The target was an archaeal lipoate--protein ligase, possibly a single domain of it. The site spanned several strands, a neighboring helix and nearby loops.

Target sequence: MKIGIYEYKAKKGLIRATVSLFDDSIEVKITGDFLIFPEDMVWELENSLRGIKPEEELISRKVEEVLSNATMIGCTVDDFKKTIIGALREVVP

Starting antibody Fv: VH: QVQLVQSGAEVKKPGASVKVSCKAFGYTFTNHRMHWVRQAPGQGLEWVGWILPSSGATKYAQKFQGRVTMTRDTSISTAYMELSRLRSDDTAVYYCAREGSKIGFTLTFVWGQGTMVTVSS VL: DIQMTQSPSSVSASVGDRVTIACRASQDIFIFLNWYQQRPGKAPQLLIYAANKLKSGVPSRFSGSGSGTDFTLTINSLQPEDFATYYCQQDITFLLTFGGGTKLEIK

This is the structural model for those sequences.
Amino acid sequence: MKIGIYEYKAKKGLIRATVSLFDDSIEVKITGDFLIFPEDMVWELENSLRGIKPEEELISRKVEEVLSNATMIGCTVDDFKKTIIGALREVVP
Amino acid sequence: QVQLVQSGAEVKKPGASVKVSCKAFGYTFTNHRMHWVRQAPGQGLEWVGWILPSSGATKYAQKFQGRVTMTRDTSISTAYMELSRLRSDDTAVYYCAREGSKIGFTLTFVWGQGTMVTVSS
Amino acid sequence: DIQMTQSPSSVSASVGDRVTIACRASQDIFIFLNWYQQRPGKAPQLLIYAANKLKSGVPSRFSGSGSGTDFTLTINSLQPEDFATYYCQQDITFLLTFGGGTKLEIK
């Protein structure tokens, strides 16, 4: 299992993504200091990314799909995308 | 005040199933992953799995895959763990533990009081 | 899966002693290592997170060190309330993997 970690400084907060690569599938753990509503959207995002292929476009679409239903303060959907893709690039050339 | 209250002790025969409940108080039940951890007498802590109450998504430790089912009822803020085909080495205290906030990069768990499950013939 | 190995499994010590407990991960977990204390009959309590950061309210006689695969919990000037079992736990994945525990007993 390969692990990539990336932190991104948002306007008001910090987002950390940890990507675990298993052969041809990933798991993504998201932590940090950010405000998002409903509060369970981060757990739903982690779940939606579990077991998908390690492809940047697929990840971007999933992040957009899940977080389009969320309200964020001091951070954006794009901040989460950048953070997760940054972590992916640590384990996928 | 955050609190987890578990169902009472159980005595079961080998081959039976047990379902332990964990009722949550003092926080929004759907916002936090719920973990289950067991501890056999005189032994260490063994992670069983988690459930995300909002979606019902689960992850189980490999050792328990195929024997454990975690569910929840969001209308009564209650998580459940069912372990089937019980054996004597499943005798343990089973804890539910609420995963803490993602703020601050650490998980601060709130633990239930534990449920003793005894498996004997 | 990531396996966590603790040593020793038990330690006998006296009040005032310095005690060191080791934890090894089966693969690189960076700094994502927590230490827990469990007193008899009680649920575990977090002492240290991110390898070396004390949780609020934890006495300064506790300290943690290490990164990667090798980690250490140190208790300086052992107190009577410190006789408990100590667990390391990796925090890099969704799988909560604990070490086997180290029981600290009064000599």
């Amino acid at each position: 299992m390969k692990i990539g970690i990336y932190e991104y400084k948002a306007k008001k907060g910090l987002i950390r993504a940890t990507v675990s690569l298993f052969d041809d599938s990933i798991e993504v753990k998201i932590t940090g200091d950010f405000l998002i509503f409903p509060e369970d959207m981060v757990w739903e995002l982690e779940n939606s990314l579990r077991g998908i292929k390690p492809e940047e476009e697929l990840i971007s679409r999933k992040v957009e799909e899940v977080l389009s239903n969320a309200t964020m303060i001091g951070c954006t959907v794009d901040d989460f995308k950048k953070t997760i893709i940054g972590a992916l690039r640590e384990v996928v050339p | 005040q955050v609190q987890l209250v578990q169902s009472g002790a159980e005595v079961k025969k080998p081959g039976a199933s047990v379902k332990v409940s964990c009722k949550a108080f003092g926080y929004t039940f759907t916002n936090h992953r719920m973990h289950w951890v067991r501890q056999a007498p005189g032994q260490g802590l063994e992670w069983v799995g988690w459930i995300l109450p909002s979606s019902g998504a689960t992850k189980y430790a490999q050792k328990f895959q195929g024997r454990v089912t975690m569910t929840r009822d969001t209308s009564i803020s209650t998580a459940y763990m069912e372990l089937s085909r019980l054996r004597s080495d499943d005798t343990a205290v089973y804890y539910c533990a609420r995963e803490g906030s993602k703020i601050g990069f650490t998980l601060t768990f709130v633990w239930g009081q534990g449920t003793m499950v005894t498996v004997s013939s | 899966d990531i396996q966590m190995t603790q040593s020793p499994s038990s330690v006998s010590a006296s009040v005032g002693d310095r005690v060191t407990i080791a934890c090894r991960a089966s693969q690189d977990i960076f700094i994502f290592l927590n230490w827990y204390q469990q007193r008899p009959g009680k649920a575990p309590q977090l002492l240290i997170y991110a390898a070396n950061k004390l949780k609020s309210g934890v006495p300064s006689r506790f300290s943690g060190s290490g990164s990667g695969t090798d980690f250490t919990l140190t208790i300086n000037s052992l107190q009577p309330e410190d006789f408990a079992t100590y667990y390391c736990q990796q925090d890099i994945t969704f799988l909560l993997t604990f070490g086997g525990g180290t029981k600290l007993e009064i000599k």

All structures and binding effects were computed, and none was checked by experiment. Numbering is sequential along each chain. HC and LC mark the binder's heavy and light chains, and unmarked residues are the target's.

Design 1 combined HC S55R in CDR-H2 with HC F105Q in CDR-H3. The starting Fv had no reliable placement on the target, so its contacts were unknown. The score was essentially unchanged, and the placement stayed uncertain.

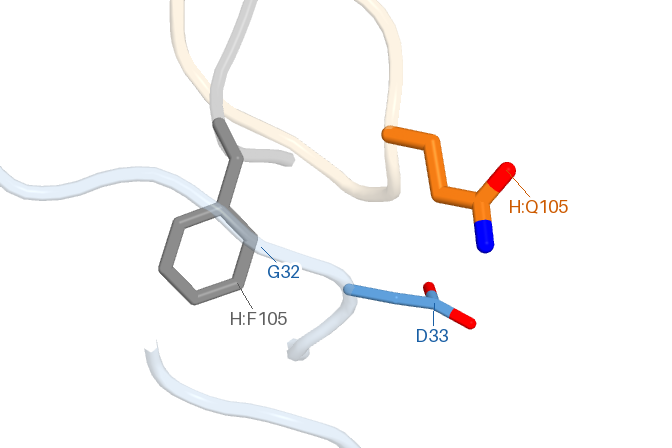
HC F105Q near Gly32 and Asp33, with the old binder overlaid on the new pose, the old side chain gray, the new one orange and target residues blue. In every panel, a dashed line is a polar contact in that particular model; some don't hold up in repeat predictions, and the text doesn't count them.

Design 2 made two conservative mutations to the start, HC K102R in CDR-H3 and LC F30Y in CDR-L1. It came out about level, again without a dependable pose.

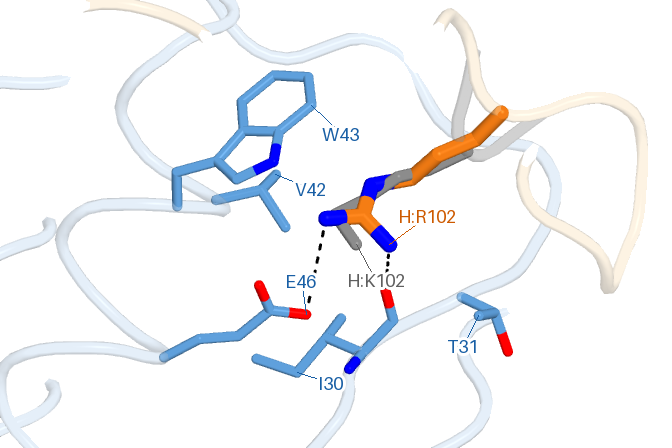
HC K102R with Ile30, Val42, Trp43 and Glu46.

Design 3 paired HC L52K in CDR-H2 with LC F32Y in CDR-L1. It was inferior to the start by the score. The pose remained unresolved, so contacts offered no explanation.

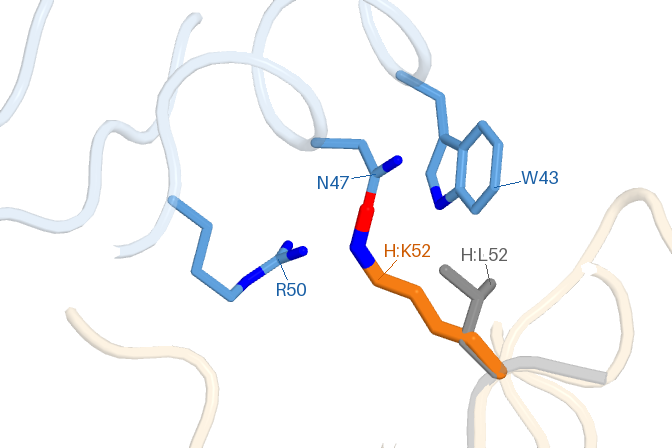
HC L52K near Trp43, Asn47 and Arg50, with the old binder overlaid on the new pose.

Design 4 introduced HC H32P in CDR-H1 together with HC K102R. It was far superior by the score and became the running best. In the now well-defined pose, HC Pro32 rested against Trp43. HC Arg102 formed a salt bridge with Glu46 and a backbone hydrogen bond with Gly32, while touching Ile30, Val42, Trp43 and the like-charged Lys29. Proline may have stiffened its loop against the indole ring. Design 2 suggested that arginine was insufficient, but neither mutation was tested alone.

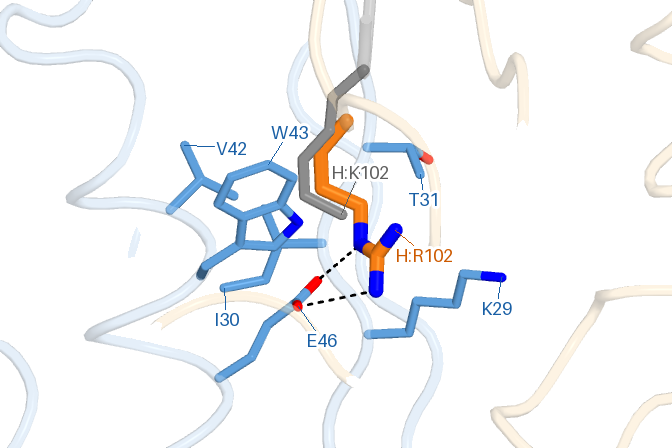
HC K102R among Lys29, Ile30, Val42, Trp43 and Glu46.

Design 5 carried HC W50D, replacing a CDR-H2 ring that lay against Arg50, and HC R102M, replacing the partner of Glu46. The pair was computed to be unfavorable. HC Asp50 made a salt bridge with Arg50, but HC Met102 only grazed Gly32, and HC Phe105 left Arg16 and Gly32. The new charge pairing apparently did not make up for the lost packing.

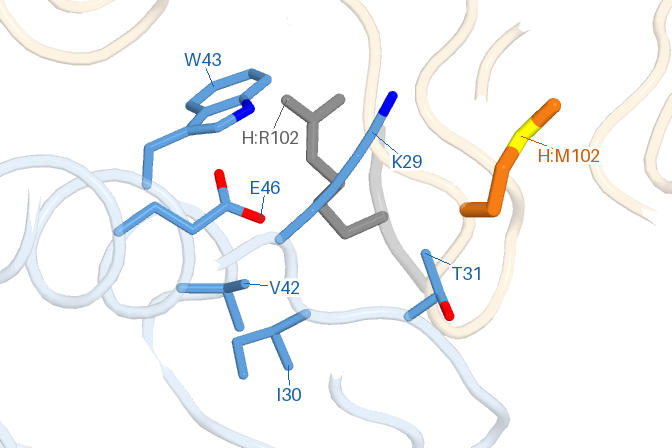
HC R102M with Lys29, Ile30, Val42, Trp43 and Glu46.

Design 6 was the single mutation HC L52Q, at a leucine that touched Asn47. It was inferior by the score. Glutamine kept that contact, so the preference may have been for a nonpolar side chain beside the helix.

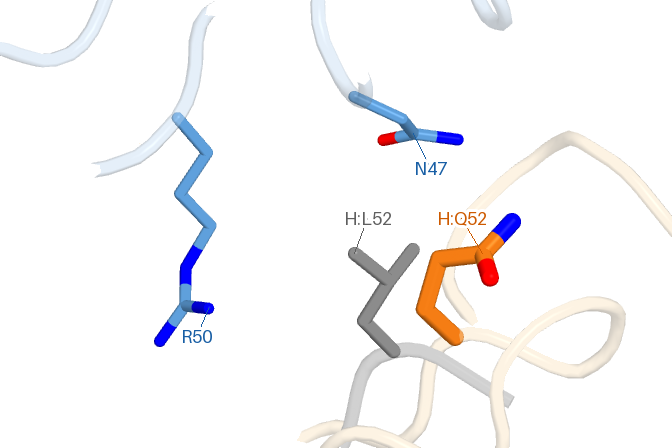
HC L52Q beside Asn47 and Arg50.

Design 7 tested LC F30Y alone, where phenylalanine lay against Ile5. Computed to be favorable, it was carried forward. Tyrosine retained the Ile5 contact, while HC Ile103 lost touch with Phe34. These changes did not explain the gain, although later models of this design's successor showed a hydrogen bond from the tyrosine to Glu7, a plausible role for the hydroxyl.

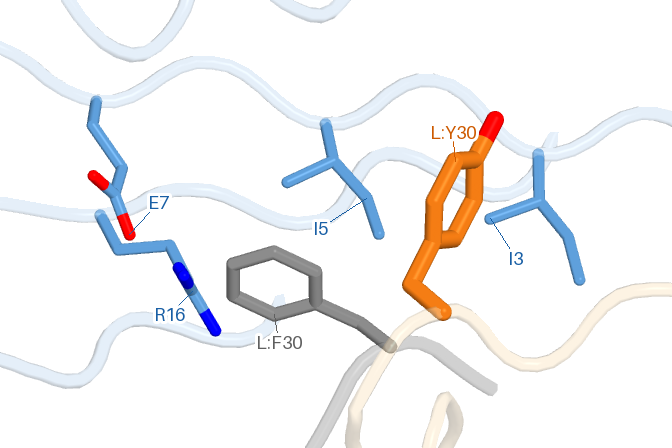
LC F30Y with Ile3, Ile5, Glu7 and Arg16.

Design 8 joined HC T28D, at a CDR-H1 threonine hydrogen-bonded to Asp40, with HC F105Y, at a ring lacking any persistent contact. It was superior by the score and became the running best. HC Asp28 sat near the like-charged Asp40, and HC Tyr105 found no stable partner, leaving the improvement unexplained.

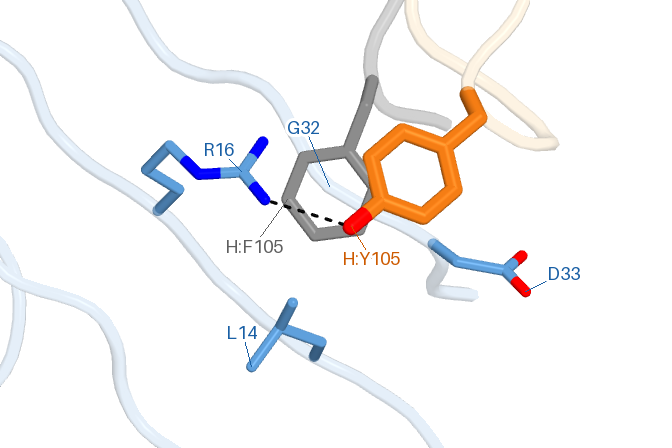
HC F105Y near Leu14, Arg16, Gly32 and Asp33, with the old binder overlaid on the new pose.

Design 9 combined LC Y30W with LC F94K in CDR-L3. The tyrosine had touched Ile5 and hydrogen-bonded to Glu7, and the phenylalanine had nestled among Glu27, Val28, Lys29 and Glu46. The result was computed to be strongly unfavorable, and the Fv could no longer be placed reliably. Either the bulkier indole or the loss of the CDR-L3 ring could have been responsible.

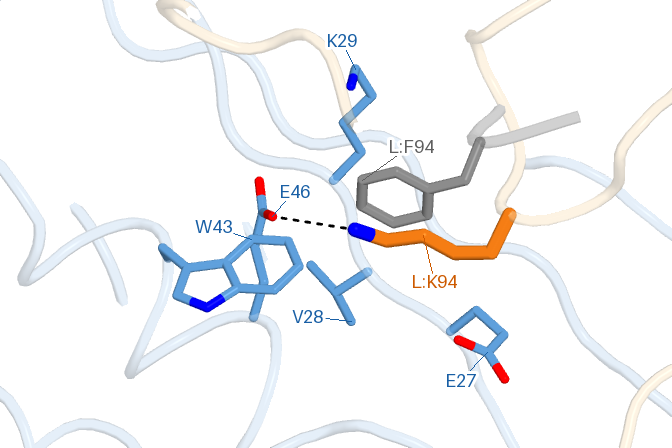
LC F94K with Glu27, Val28, Lys29, Trp43 and Glu46.

Design 10 made HC N31M in CDR-H1 and HC G100F in CDR-H3. The asparagine had hydrogen-bonded to Asp40 and leaned on Trp43, which the glycine only brushed. By the score it was far inferior. Methionine reached Glu44 but lost the Asp40 hydrogen bond, and phenylalanine added little contact. LC Tyr30 also left Glu7 and LC Phe94 left Glu46, suggesting that the extra bulk shifted the Fv.

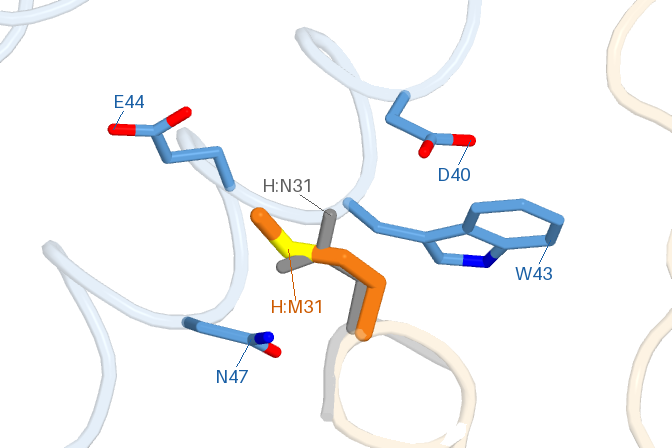
HC N31M beside Asp40, Trp43, Glu44 and Asn47.

Design 11 was LC I31L, at a CDR-L1 residue in marginal contact with Arg16. It was computed to be unfavorable. Leucine made no lasting contact, and the adjacent LC Tyr30 lost Glu7. The beta-branched isoleucine may have helped position its neighbor.

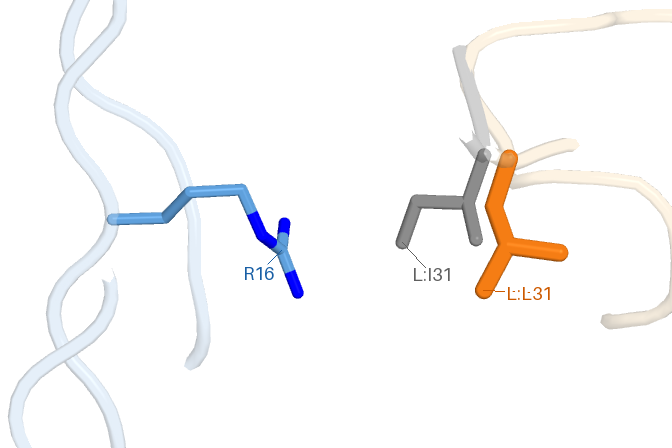
LC I31L near Arg16.

Design 12 paired HC N31S, at the hydrogen-bond partner of Asp40, with HC Y105F, reverting a residue with no steady partner. It scored as inferior to the running best. Serine hydrogen-bonded to Glu44 instead and phenylalanine touched Asp33, while LC contacts with Glu7 and Ile3 were lost. The switch of partner on the helix may have drawn the Fv away from the strands.

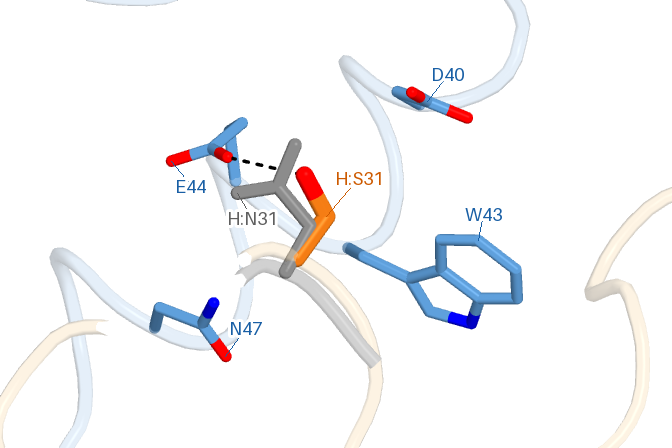
HC N31S with Asp40, Trp43, Glu44 and Asn47.

Design 13 carried HC L52D, at the leucine against Asn47, and HC Y105V, at the unengaged tyrosine. The combination was computed to be highly unfavorable. Aspartate scarcely reached Asn47, and valine only skimmed Arg16, Thr31 and Gly32. HC Asn31 lost its backbone hydrogen bond to Asn47, and HC Arg33 traded its Glu27 salt bridge for one with Glu46. This fitted a nonpolar preference at HC position 52, though valine may have contributed.

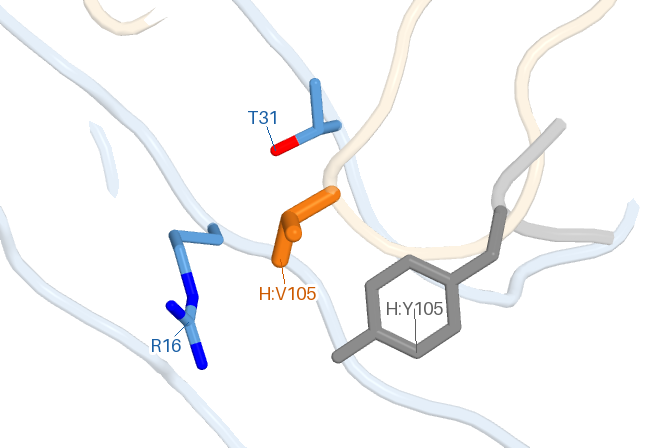
HC Y105V near Arg16 and Thr31, with the old binder overlaid on the new pose.

Design 14 isolated LC F94K, replacing the ring among Glu27, Val28, Lys29 and Glu46. It was far inferior by the score, and no trustworthy pose remained. Despite the nearby glutamates, a flexible cation apparently could not substitute for broad aromatic packing. This mutation alone could account for design 9.

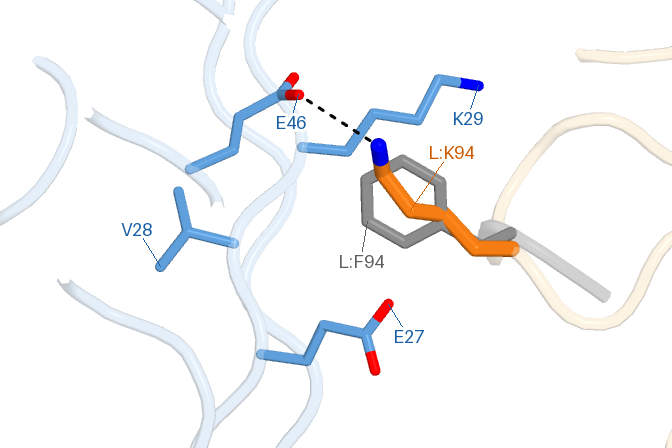
LC F94K among Glu27, Val28, Lys29 and Glu46.

Design 15 combined HC Y105P with LC I31D. The tyrosine had no consistent contact, and the isoleucine just reached Arg16. The pair was computed to be unfavorable. Proline remained unengaged and aspartate formed a salt bridge with Arg16, but LC Tyr30 lost Glu7 and LC Phe94 lost Glu27. Altered loop shapes may have cost more than the bridge returned.

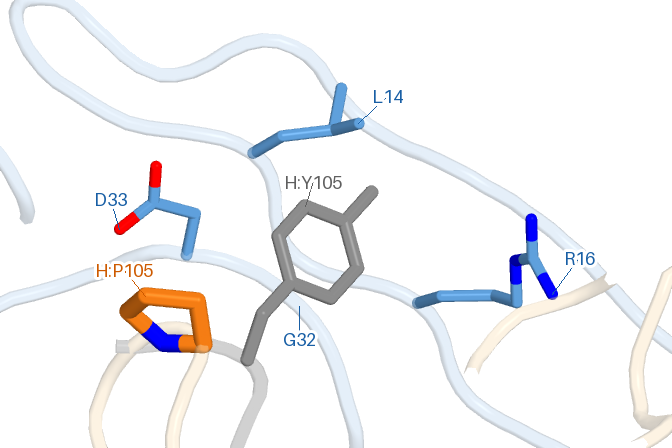
HC Y105P near Leu14, Arg16, Gly32 and Asp33.

Design 16 made HC R102Y and HC Y105N. In the running best, the arginine bridged to Glu46, touched Val42 and hydrogen-bonded to the Ile30 backbone, while the tyrosine lacked a regular partner. The score barely moved, and the running best was retained. HC Tyr102 lay against Thr31, and HC Asn105 held no stable contact. Aromatic packing may have offset the lost arginine interactions.

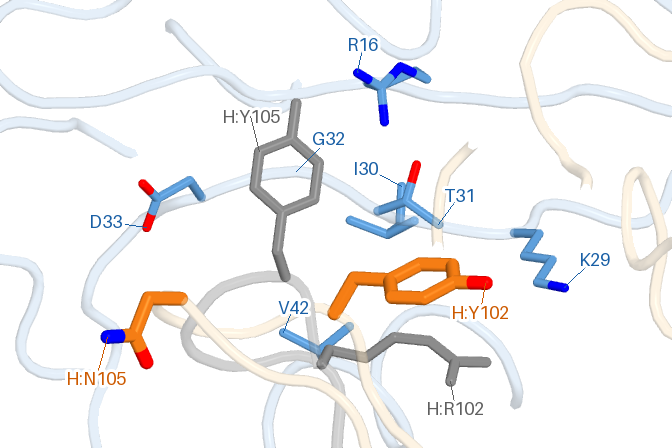
HC R102Y and HC Y105N with Arg16, Ile30, Thr31, Asp33 and Val42.

Design 17 paired HC A57W, at a CDR-H2 alanine grazing Arg50, with LC F94L, at the ring spanning Glu27, Val28, Lys29 and Glu46. It was inferior by a wide margin in the score. Tryptophan packed against Arg50, but leucine kept only Glu27 and Lys29. HC Arg33 switched from Glu27 to Glu46, and LC Tyr30 lost Glu7. Leucine probably filled the space between strand and helix less well, although tryptophan could also have displaced the Fv.

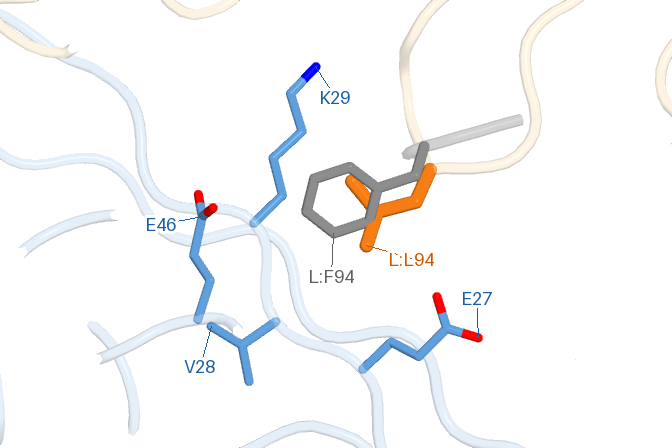
LC F94L with Glu27, Val28, Lys29 and Glu46.

Design 8 was the best overall, carrying HC T28D, H32P, K102R and F105Y, plus LC F30Y. It was far superior to the start by the score, and its interface was predicted with confidence.

Final Fv: VH: QVQLVQSGAEVKKPGASVKVSCKAFGYDFTNPRMHWVRQAPGQGLEWVGWILPSSGATKYAQKFQGRVTMTRDTSISTAYMELSRLRSDDTAVYYCAREGSRIGYTLTFVWGQGTMVTVSS VL: DIQMTQSPSSVSASVGDRVTIACRASQDIYIFLNWYQQRPGKAPQLLIYAANKLKSGVPSRFSGSGSGTDFTLTINSLQPEDFATYYCQQDITFLLTFGGGTKLEIK

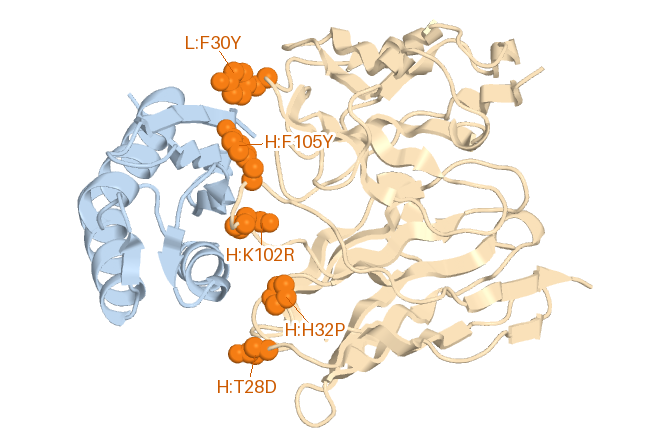
The final complex, with the target pale blue, the binder pale orange and side chains differing from the start as orange spheres.

The predictions favored a binder that engaged both strands and helix. On the strands, they favored phenylalanine at LC 94, reaching from Val28 and Lys29 across to Glu46, and tyrosine at LC 30 against Ile5 and Glu7, with isoleucine beside it at LC 31. Salt bridges from LC Asp91 to Lys29 and from HC Arg33 to Glu27 accompanied these, though neither binder residue was varied. On the helix, the preferred set was proline at HC 32 against Trp43, asparagine at HC 31 bonded to Asp40, and nonpolar leucine at HC 52 against Asn47. Arginine at HC 102 paired with Glu46, although a design with tyrosine there did about as well.

The predictions argued against lysine at LC 94, leucine at LC 31 and polar residues at HC 52. Less certainly, because the mutations came in pairs, they disfavored leucine at LC 94 and extra bulk at HC 31 and 100. New contacts with Arg16 or Arg50 brought no net predicted benefit in designs that gave up existing packing.